Engineer: The target is a bacterial protein, the probable Fe(2+)-trafficking protein.

Target sequence: MSRTVMCRKYHEELPGLDRPPYPGAKGEDIYNNVSRKAWDEWQKHQTMLINERRLNMMNAEDRKFLQQEMDKFLSGEDYAKADGYVPPSA

Starting nanobody sequence: QLQLVESGGGLVQAGGSMRLSCAASRNIINYQVGWHRQAPGKQRELVAKIFFGETDYADSVKGRFTISRDNTKNTVYLQMNSLKVEDTAVYYCVAIGLTSDPPYWGQGTQVTVSS

Here is the predicted structure of the unmutated complex.
């Protein structure tokens, strides 16, 4: 099934995920608002963060950090976290 | 809910090899999976972990143990070579997602290395 979503990160209709990547409200939000492209890019970025910082998901602070980075990355505001690009249509 | 079932443990002579398996009840691609072990009278320690192809090992097992995963079978493996008596322990599989869920632990499998 080739469903599309209006991707929060890229502000355009793109192929979406086949199912929520997590249970609960977080997973449904991603499923409805995050494209497969953005999700795959997050997966790569997540791997880099884990390797660079030697994150361990057994550590609650590391999980919190990675959850916060996921939210920023997928929100479309992640682009601006170092210095601001502001989308034209805000 | 995620369930983990370890298998492959048992008795092995020093210098031998053994492969442990951790079968998950659902897709675990988004989870960090690790093997921890606990020898009698000792604290549980990380042996190996894998997350999106990134691996890490305890110093005591580097070069002897290899963690791998088969996402088509929802299974993670620990290949243990050149086993030593000090590798004797209960080995636990653990999976940790990015959500707020607590870690999921298996019941453990005994590995006994005899000289």
């Amino acid at each position: 099934m080739s469903r599309t979503v209006m991707c929060r990160k890229y502000h355009e209709e793109l192929p979406g995920l086949d199912r929520p990547p997590y249970p609960g409200a977080k997973g449904e939000d991603i499923y409805n608002n995050v494209s497969r492209k953005a999700w795959d890019e997050w997966q790569k970025h997540q791997t880099m963060l884990i390797n660079e910082r030697r994150l361990n998901m057994m550590n609650a602070e590391d999980r919190k950090f990675l959850q916060q980075e996921m939210d920023k990355f997928l929100s479309g505001e992640d682009y601006a976290k170092a210095d601001g690009y502001v989308p034209p249509s805000a | 809910q995620l369930q983990l079932v370890e298998s492959g443990g048992g008795l092995v002579q020093a210098g031998g090899s053994m492969r442990l398996s951790c079968a998950a009840s659902r897709n675990i691609i988004n989870y960090q999976v690790g093997w921890h072990r606990q020898a009698p009278g000792k604290q549980r320690e990380l042996v190996a972990k894998i997350f999106f192809g990134e691996t890490d090992y305890a110093d005591s097992v580097k070069g002897r143990f290899t963690i791998s995963r088969d996402n088509t079978k929802n299974t993670v493996y620990l290949q243990m070579n050149s086993l030593k008596v000090e590798d004797t322990a209960v080995y636990y599989c653990v999976a940790i997602g990015l959500t707020s869920d607590p870690p999921y632990w298996g019941q453990g499998t005994q590995v006994t290395v005899s000289s």

Analyst: All structures and outcomes here are computed predictions rather than measurements, and real binding may differ.

Engineer: The first candidate is Lys49Val, in CDR2, numbering sequentially along each chain. The lysine hydrogen-bonds to the backbone of target Leu55. Is this predicted to improve on the starting design?

Analyst: No, it is a step backward, and the binder has no reliable modelled placement. Valine is short and its side chain cannot donate a hydrogen bond, which probably explains the loss.

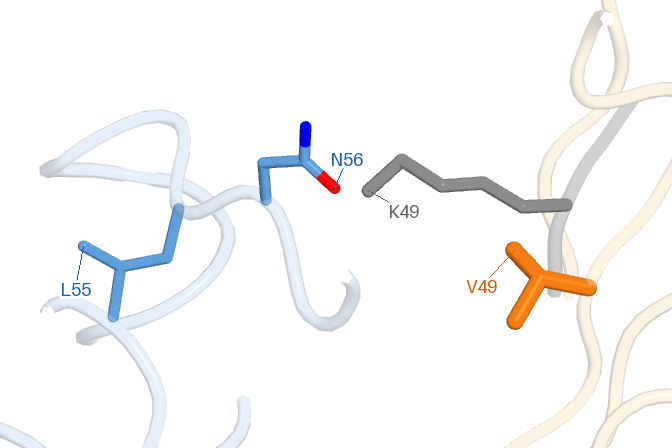
Lys49Val near target Leu55 and Asn56, with the old side chain gray, the new one orange and target residues blue. The close-ups each come from a single predicted structure, whose polar contacts are dashed; the text follows the consensus of the predictions, so the two can differ.

Engineer: In CDR1, Gln32 hydrogen-bonds to target Asn56 and the backbone of Met57, and also rests against that methionine. Would ordering Gln32Ile give me a better binder?

Analyst: No, a worse one is predicted, with no clear binding position. Isoleucine offers nonpolar contact, but this target loop seems to need the glutamine's hydrogen-bonding amide.

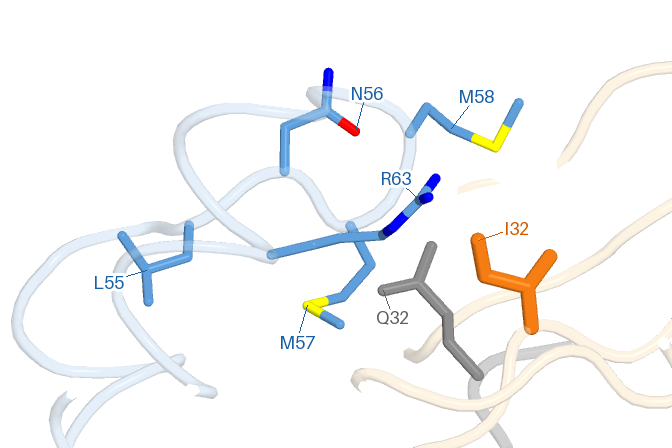
Gln32Ile beside target Leu55, Asn56, Met57 and Met58.

Engineer: Asn27 in CDR1 grazes target Arg19. Leu98 in CDR3 nestles against target Tyr22, Leu66, Gln67 and Met70, and its backbone hydrogen-bonds to that glutamine. How do Asn27His and Leu98Lys together alter the interaction?

Analyst: The predicted interaction is greatly diminished, and the complex is too uncertain to read contacts from. Putting a charge into a largely hydrophobic patch is the likely cause, though the two substitutions are not separated.

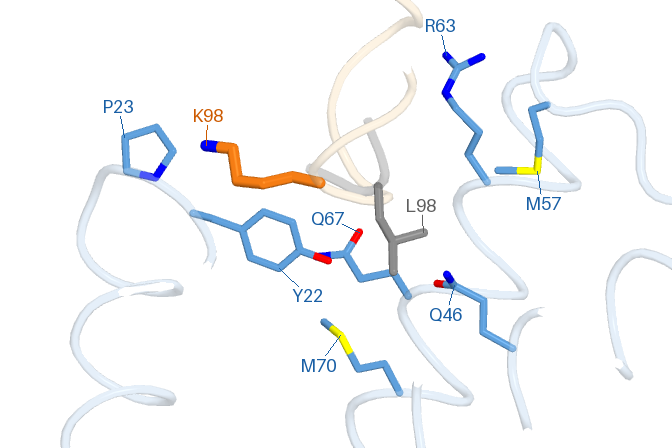
Leu98Lys among target Tyr22, Met57, Arg63, Gln67 and Met70.

Engineer: Assess whether Gln32Ile with Leu98Val damages binding. That changes both the glutamine at target Asn56 and Met57 and the leucine in the hydrophobic patch.

Analyst: It does; predicted binding suffers, and no dependable arrangement emerges. Valine may reach less far into the patch, but Gln32Ile already hurts alone, so the valine's share is unclear. The starting design remains the running best.

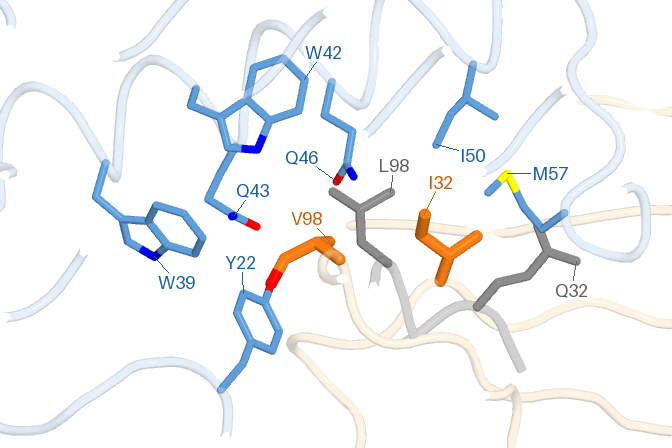
Leu98Val and Gln32Ile with target Tyr22, Gln46, Ile50 and Met57.

Engineer: Phe52 in CDR2 lies against Gln43, on a target helix. Is Phe52Leu predicted to improve on the running best?

Analyst: Yes, a large improvement, and it becomes the running best. Leucine meets the same target glutamine, so the contacts alone do not explain the gain. A smaller, more flexible hydrophobic side chain may fit the helix more comfortably than a ring.

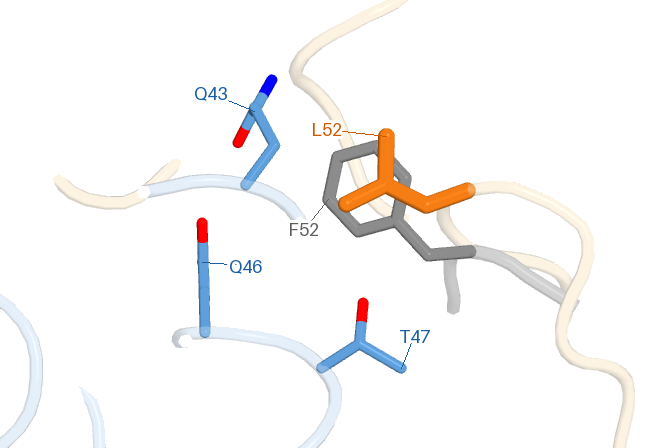
Phe52Leu beside target Gln43, Gln46 and Thr47.

Engineer: Also in CDR2, Glu54 leans on target Thr47. Would adding Glu54Ser give me a better binder than I have now?

Analyst: No, an equivalent one is expected. Serine hydrogen-bonds to target Asn51, and binder Lys49 regains its bond to the target's Leu55 backbone. Such bonds may gain little when they replace bonds to water. The substitution is not carried forward.

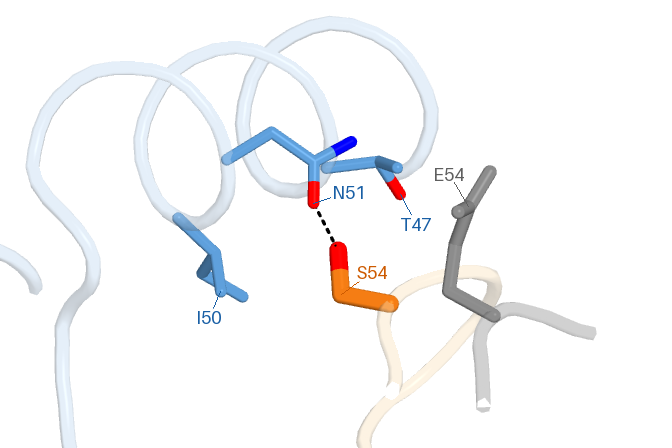
Glu54Ser near target Thr47, Ile50 and Asn51.

Engineer: Val94, at the base of CDR3, contacts target Met58. How does Val94Ala alter the interaction?

Analyst: The modelled interaction is diminished. Alanine keeps no consistent contact with the target, probably because a lone methyl group cannot reach the methionine. Valine stays.

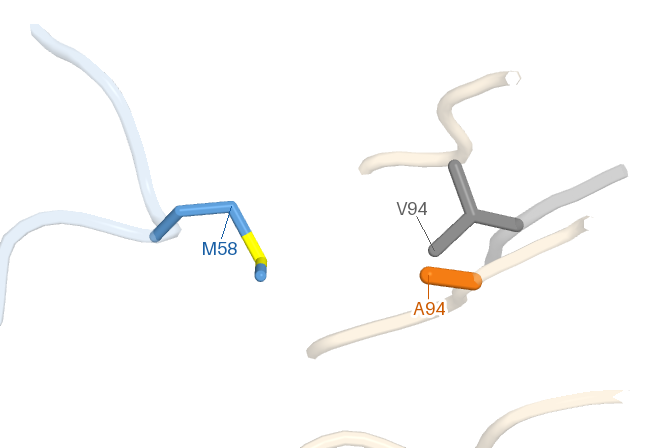
Val94Ala next to target Met58.

Engineer: Gly97 in CDR3 only brushes target Tyr22, Met57 and Arg63. Does Gly97Ile damage binding?

Analyst: It doesn't; predicted binding improves, and Ile97 joins Leu52 in the running best. Isoleucine settles against target Tyr22, while binder Leu98 gives up contact with target Tyr22 and Met57. The new side chain probably covers aromatic surface that glycine cannot, and may also stiffen the loop.

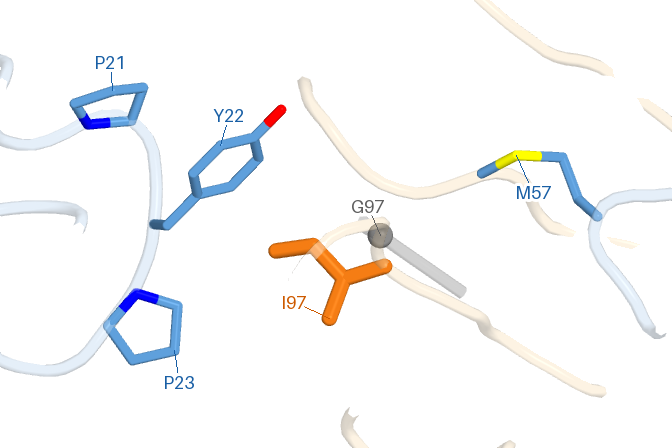
Gly97Ile with target Pro21, Tyr22, Pro23 and Met57.

Engineer: Asn30 in CDR1 touches target Pro21 and Tyr22 and hydrogen-bonds to the proline's backbone. Binder Glu54 now just skims target Thr47 and Asn51. Is Asn30Thr with Glu54Asp predicted to be an improvement?

Analyst: No, a step backward. Threonine keeps both interactions with target Pro21 but loses Tyr22, while aspartate contacts target Thr47 and hydrogen-bonds to Asn51. The lost tyrosine contact or a charge held close to the helix could be responsible, but neither is isolated.

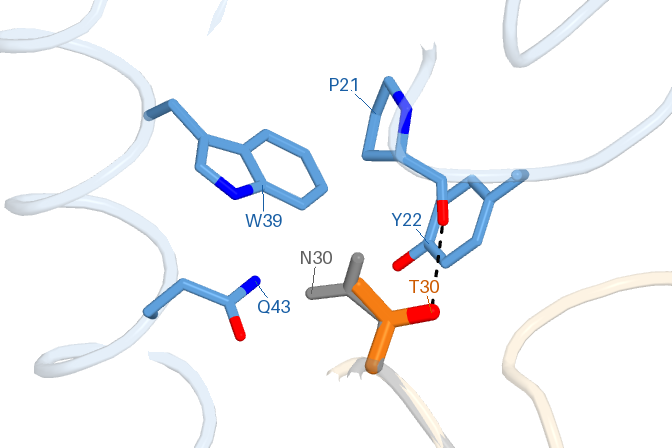
Asn30Thr near target Pro21, Tyr22, Trp39 and Gln43.

Engineer: In CDR3, Ile97 sits against target Tyr22, and Pro103 against target Met58. Would ordering Ile97Tyr with Pro103Asp give me a better binder?

Analyst: No, a far worse one is predicted, without a trustworthy bound structure. Tyrosine may be too bulky here, and aspartate would put a charge beside a nonpolar methionine while removing proline's rigidity. Either or both could matter.

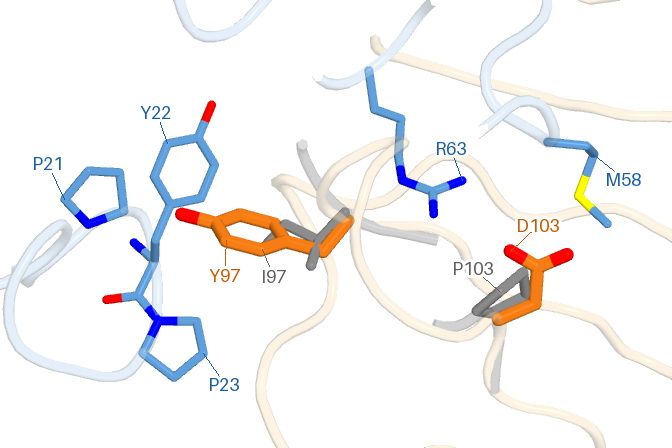
Ile97Tyr and Pro103Asp, laid onto the earlier design's pose, with target Tyr22, Pro23, Met58 and Arg63.

Engineer: Ile97Pro replaces that same partner of target Tyr22, and Asp101Gly removes a CDR3 side chain in slight contact with target Arg63. How does the pair alter the interaction?

Analyst: The computed interaction is greatly diminished, and the binder's placement is uncertain. Proline restricts the backbone while glycine loosens it, so together they may distort CDR3.

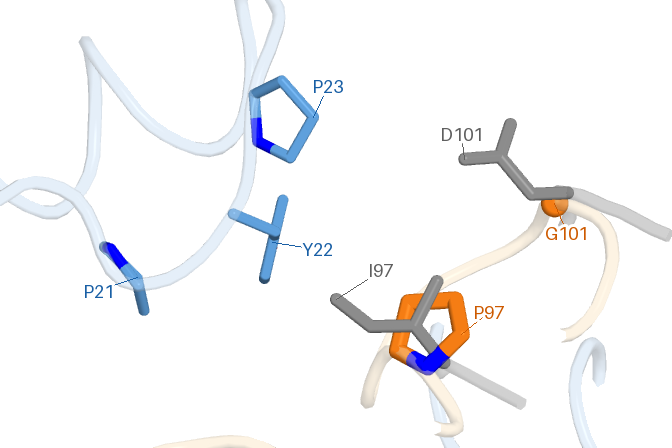
Ile97Pro and Asp101Gly with target Pro21, Tyr22 and Pro23.

Engineer: Does Asp101Met alone damage binding, where the aspartate only grazes target Arg63?

Analyst: It does; predicted binding suffers. Methionine grazes the arginine too, so the contacts offer no explanation. Losing a negative charge near a positive one is a plausible cause, and the aspartate stays.

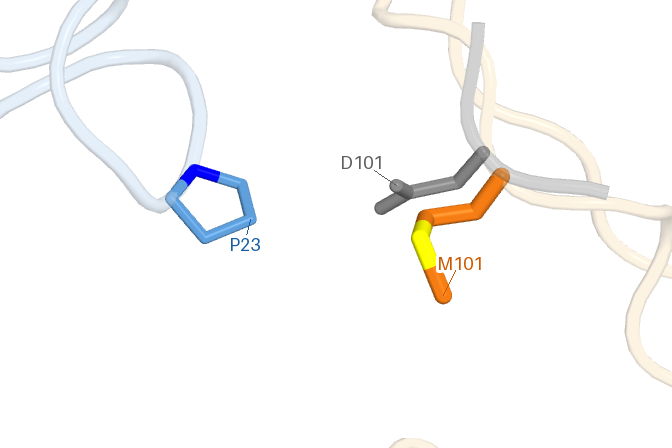
Asp101Met shown with target Pro23.

Engineer: Arg26 in CDR1 rests on target Pro23. Is Arg26Met predicted to improve on the running best?

Analyst: No, it is roughly equal and is not kept. Methionine makes no lasting target contact, which suggests that the arginine's contact contributes little.

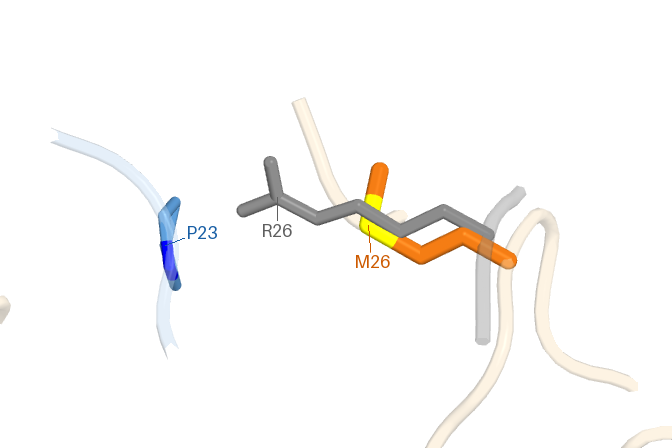
Arg26Met near target Pro23.

Engineer: Next door, binder Asn27 scarcely reaches target Arg19. Would ordering Asn27Tyr give me a better binder?

Analyst: No, an equivalent one is expected. The ring does lie against the arginine, but this contact may be too exposed to add much. The running best is unchanged.

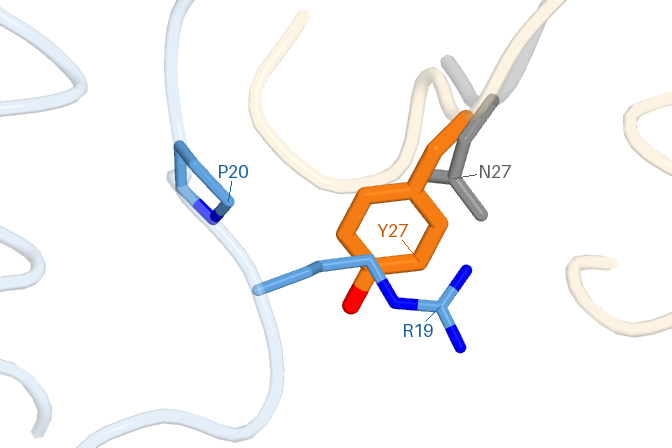
Asn27Tyr beside target Arg19 and Pro20.

Engineer: Phe51 in CDR2 presses on target Gln46 and Ile50, and Thr99 in CDR3 on target Tyr22 and Lys26. How do Phe51Leu and Thr99Phe together alter the interaction?

Analyst: The predicted interaction is diminished. Binder Phe99 keeps the threonine's partners and adds target Gln67 and Met70, but binder Leu51 only brushes target Gln46 and Ile50. Elsewhere, binder Leu98 trades target Met70 for Met57, and binder Asn30 loses target Tyr22. Looser packing at position 51 may outweigh the added contacts, though neither substitution appears alone.

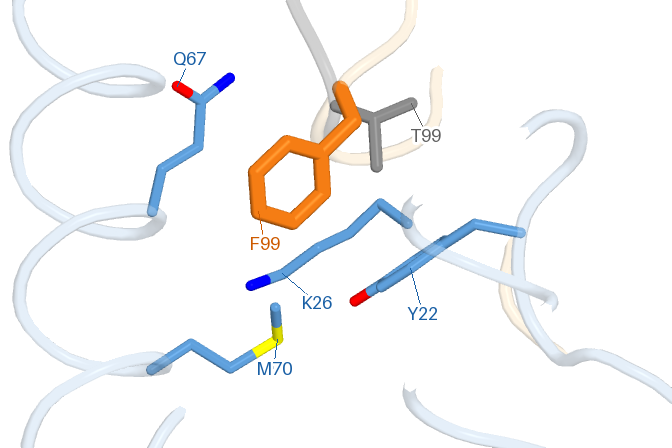
Thr99Phe among target Tyr22, Lys26, Gln67 and Met70.

Engineer: So binder Thr99 still meets target Tyr22 and Lys26, and binder Glu54 still skims target Thr47 and Asn51. Assess whether Glu54Val with Thr99Tyr damages binding.

Analyst: It doesn't; predicted binding improves, and both enter the running best. Valine fits against target Ile50 and Asn51, while tyrosine spans target Tyr22, Lys26, Gln67 and Met70. Binder Gln32 and Lys49 recover their hydrogen bonds to the target's Leu55 to Met57 stretch. In exchange, binder Asn30 loses target Tyr22, and binder Leu98 loses target Met70 and its backbone bond to Gln67. Broader packing on both helices probably helps, but the credit belongs to the pair.

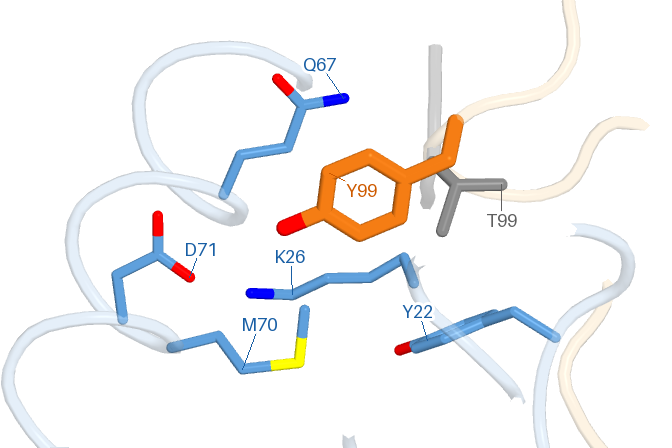
Thr99Tyr among target Tyr22, Lys26, Gln67, Met70 and Asp71.

Engineer: Which design is best overall?

Analyst: The one carrying Phe52Leu, Glu54Val, Gly97Ile and Thr99Tyr, which is predicted to bind far better than the start.

Final sequence: QLQLVESGGGLVQAGGSMRLSCAASRNIINYQVGWHRQAPGKQRELVAKIFLGVTDYADSVKGRFTISRDNTKNTVYLQMNSLKVEDTAVYYCVAIILYSDPPYWGQGTQVTVSS

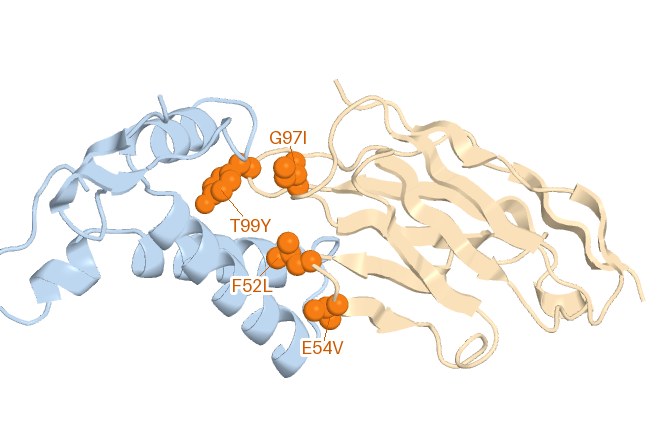
The whole final complex, with the target pale blue, the binder pale orange and side chains that differ from the start as orange spheres.

Engineer: What does this target want from a binder?

Analyst: The predictions favor a largely hydrophobic CDR3. Binder Ile97 covers target Tyr22 and Pro23, while binder Leu98 sits among target Tyr22, Met57, Arg63, Leu66 and Gln67. Binder Val94, Ile96, Pro103 and Trp105 surround target Met58.

Along the target helices, they favor leucine over phenylalanine at binder position 52, Val54 and Tyr99 as a pair, and probably a ring at 51. Polar groups complete the fit: binder Gln32 and Lys49 hydrogen-bond to the target's Leu55 to Met57 loop, and binder Asn30 to target Pro21 and Gln43. Binder Asp56 and Asp101 form salt bridges with target Arg54 and Arg63, respectively.

The predictions argue against nonpolar replacements at binder positions 32, 49 and 101, and against shortening Val94. Less certainly, because these come from paired substitutions, they disfavor charge at 98 or 103 and proline or tyrosine at 97. Positions 26 and 27 appear to tolerate change without rewarding it.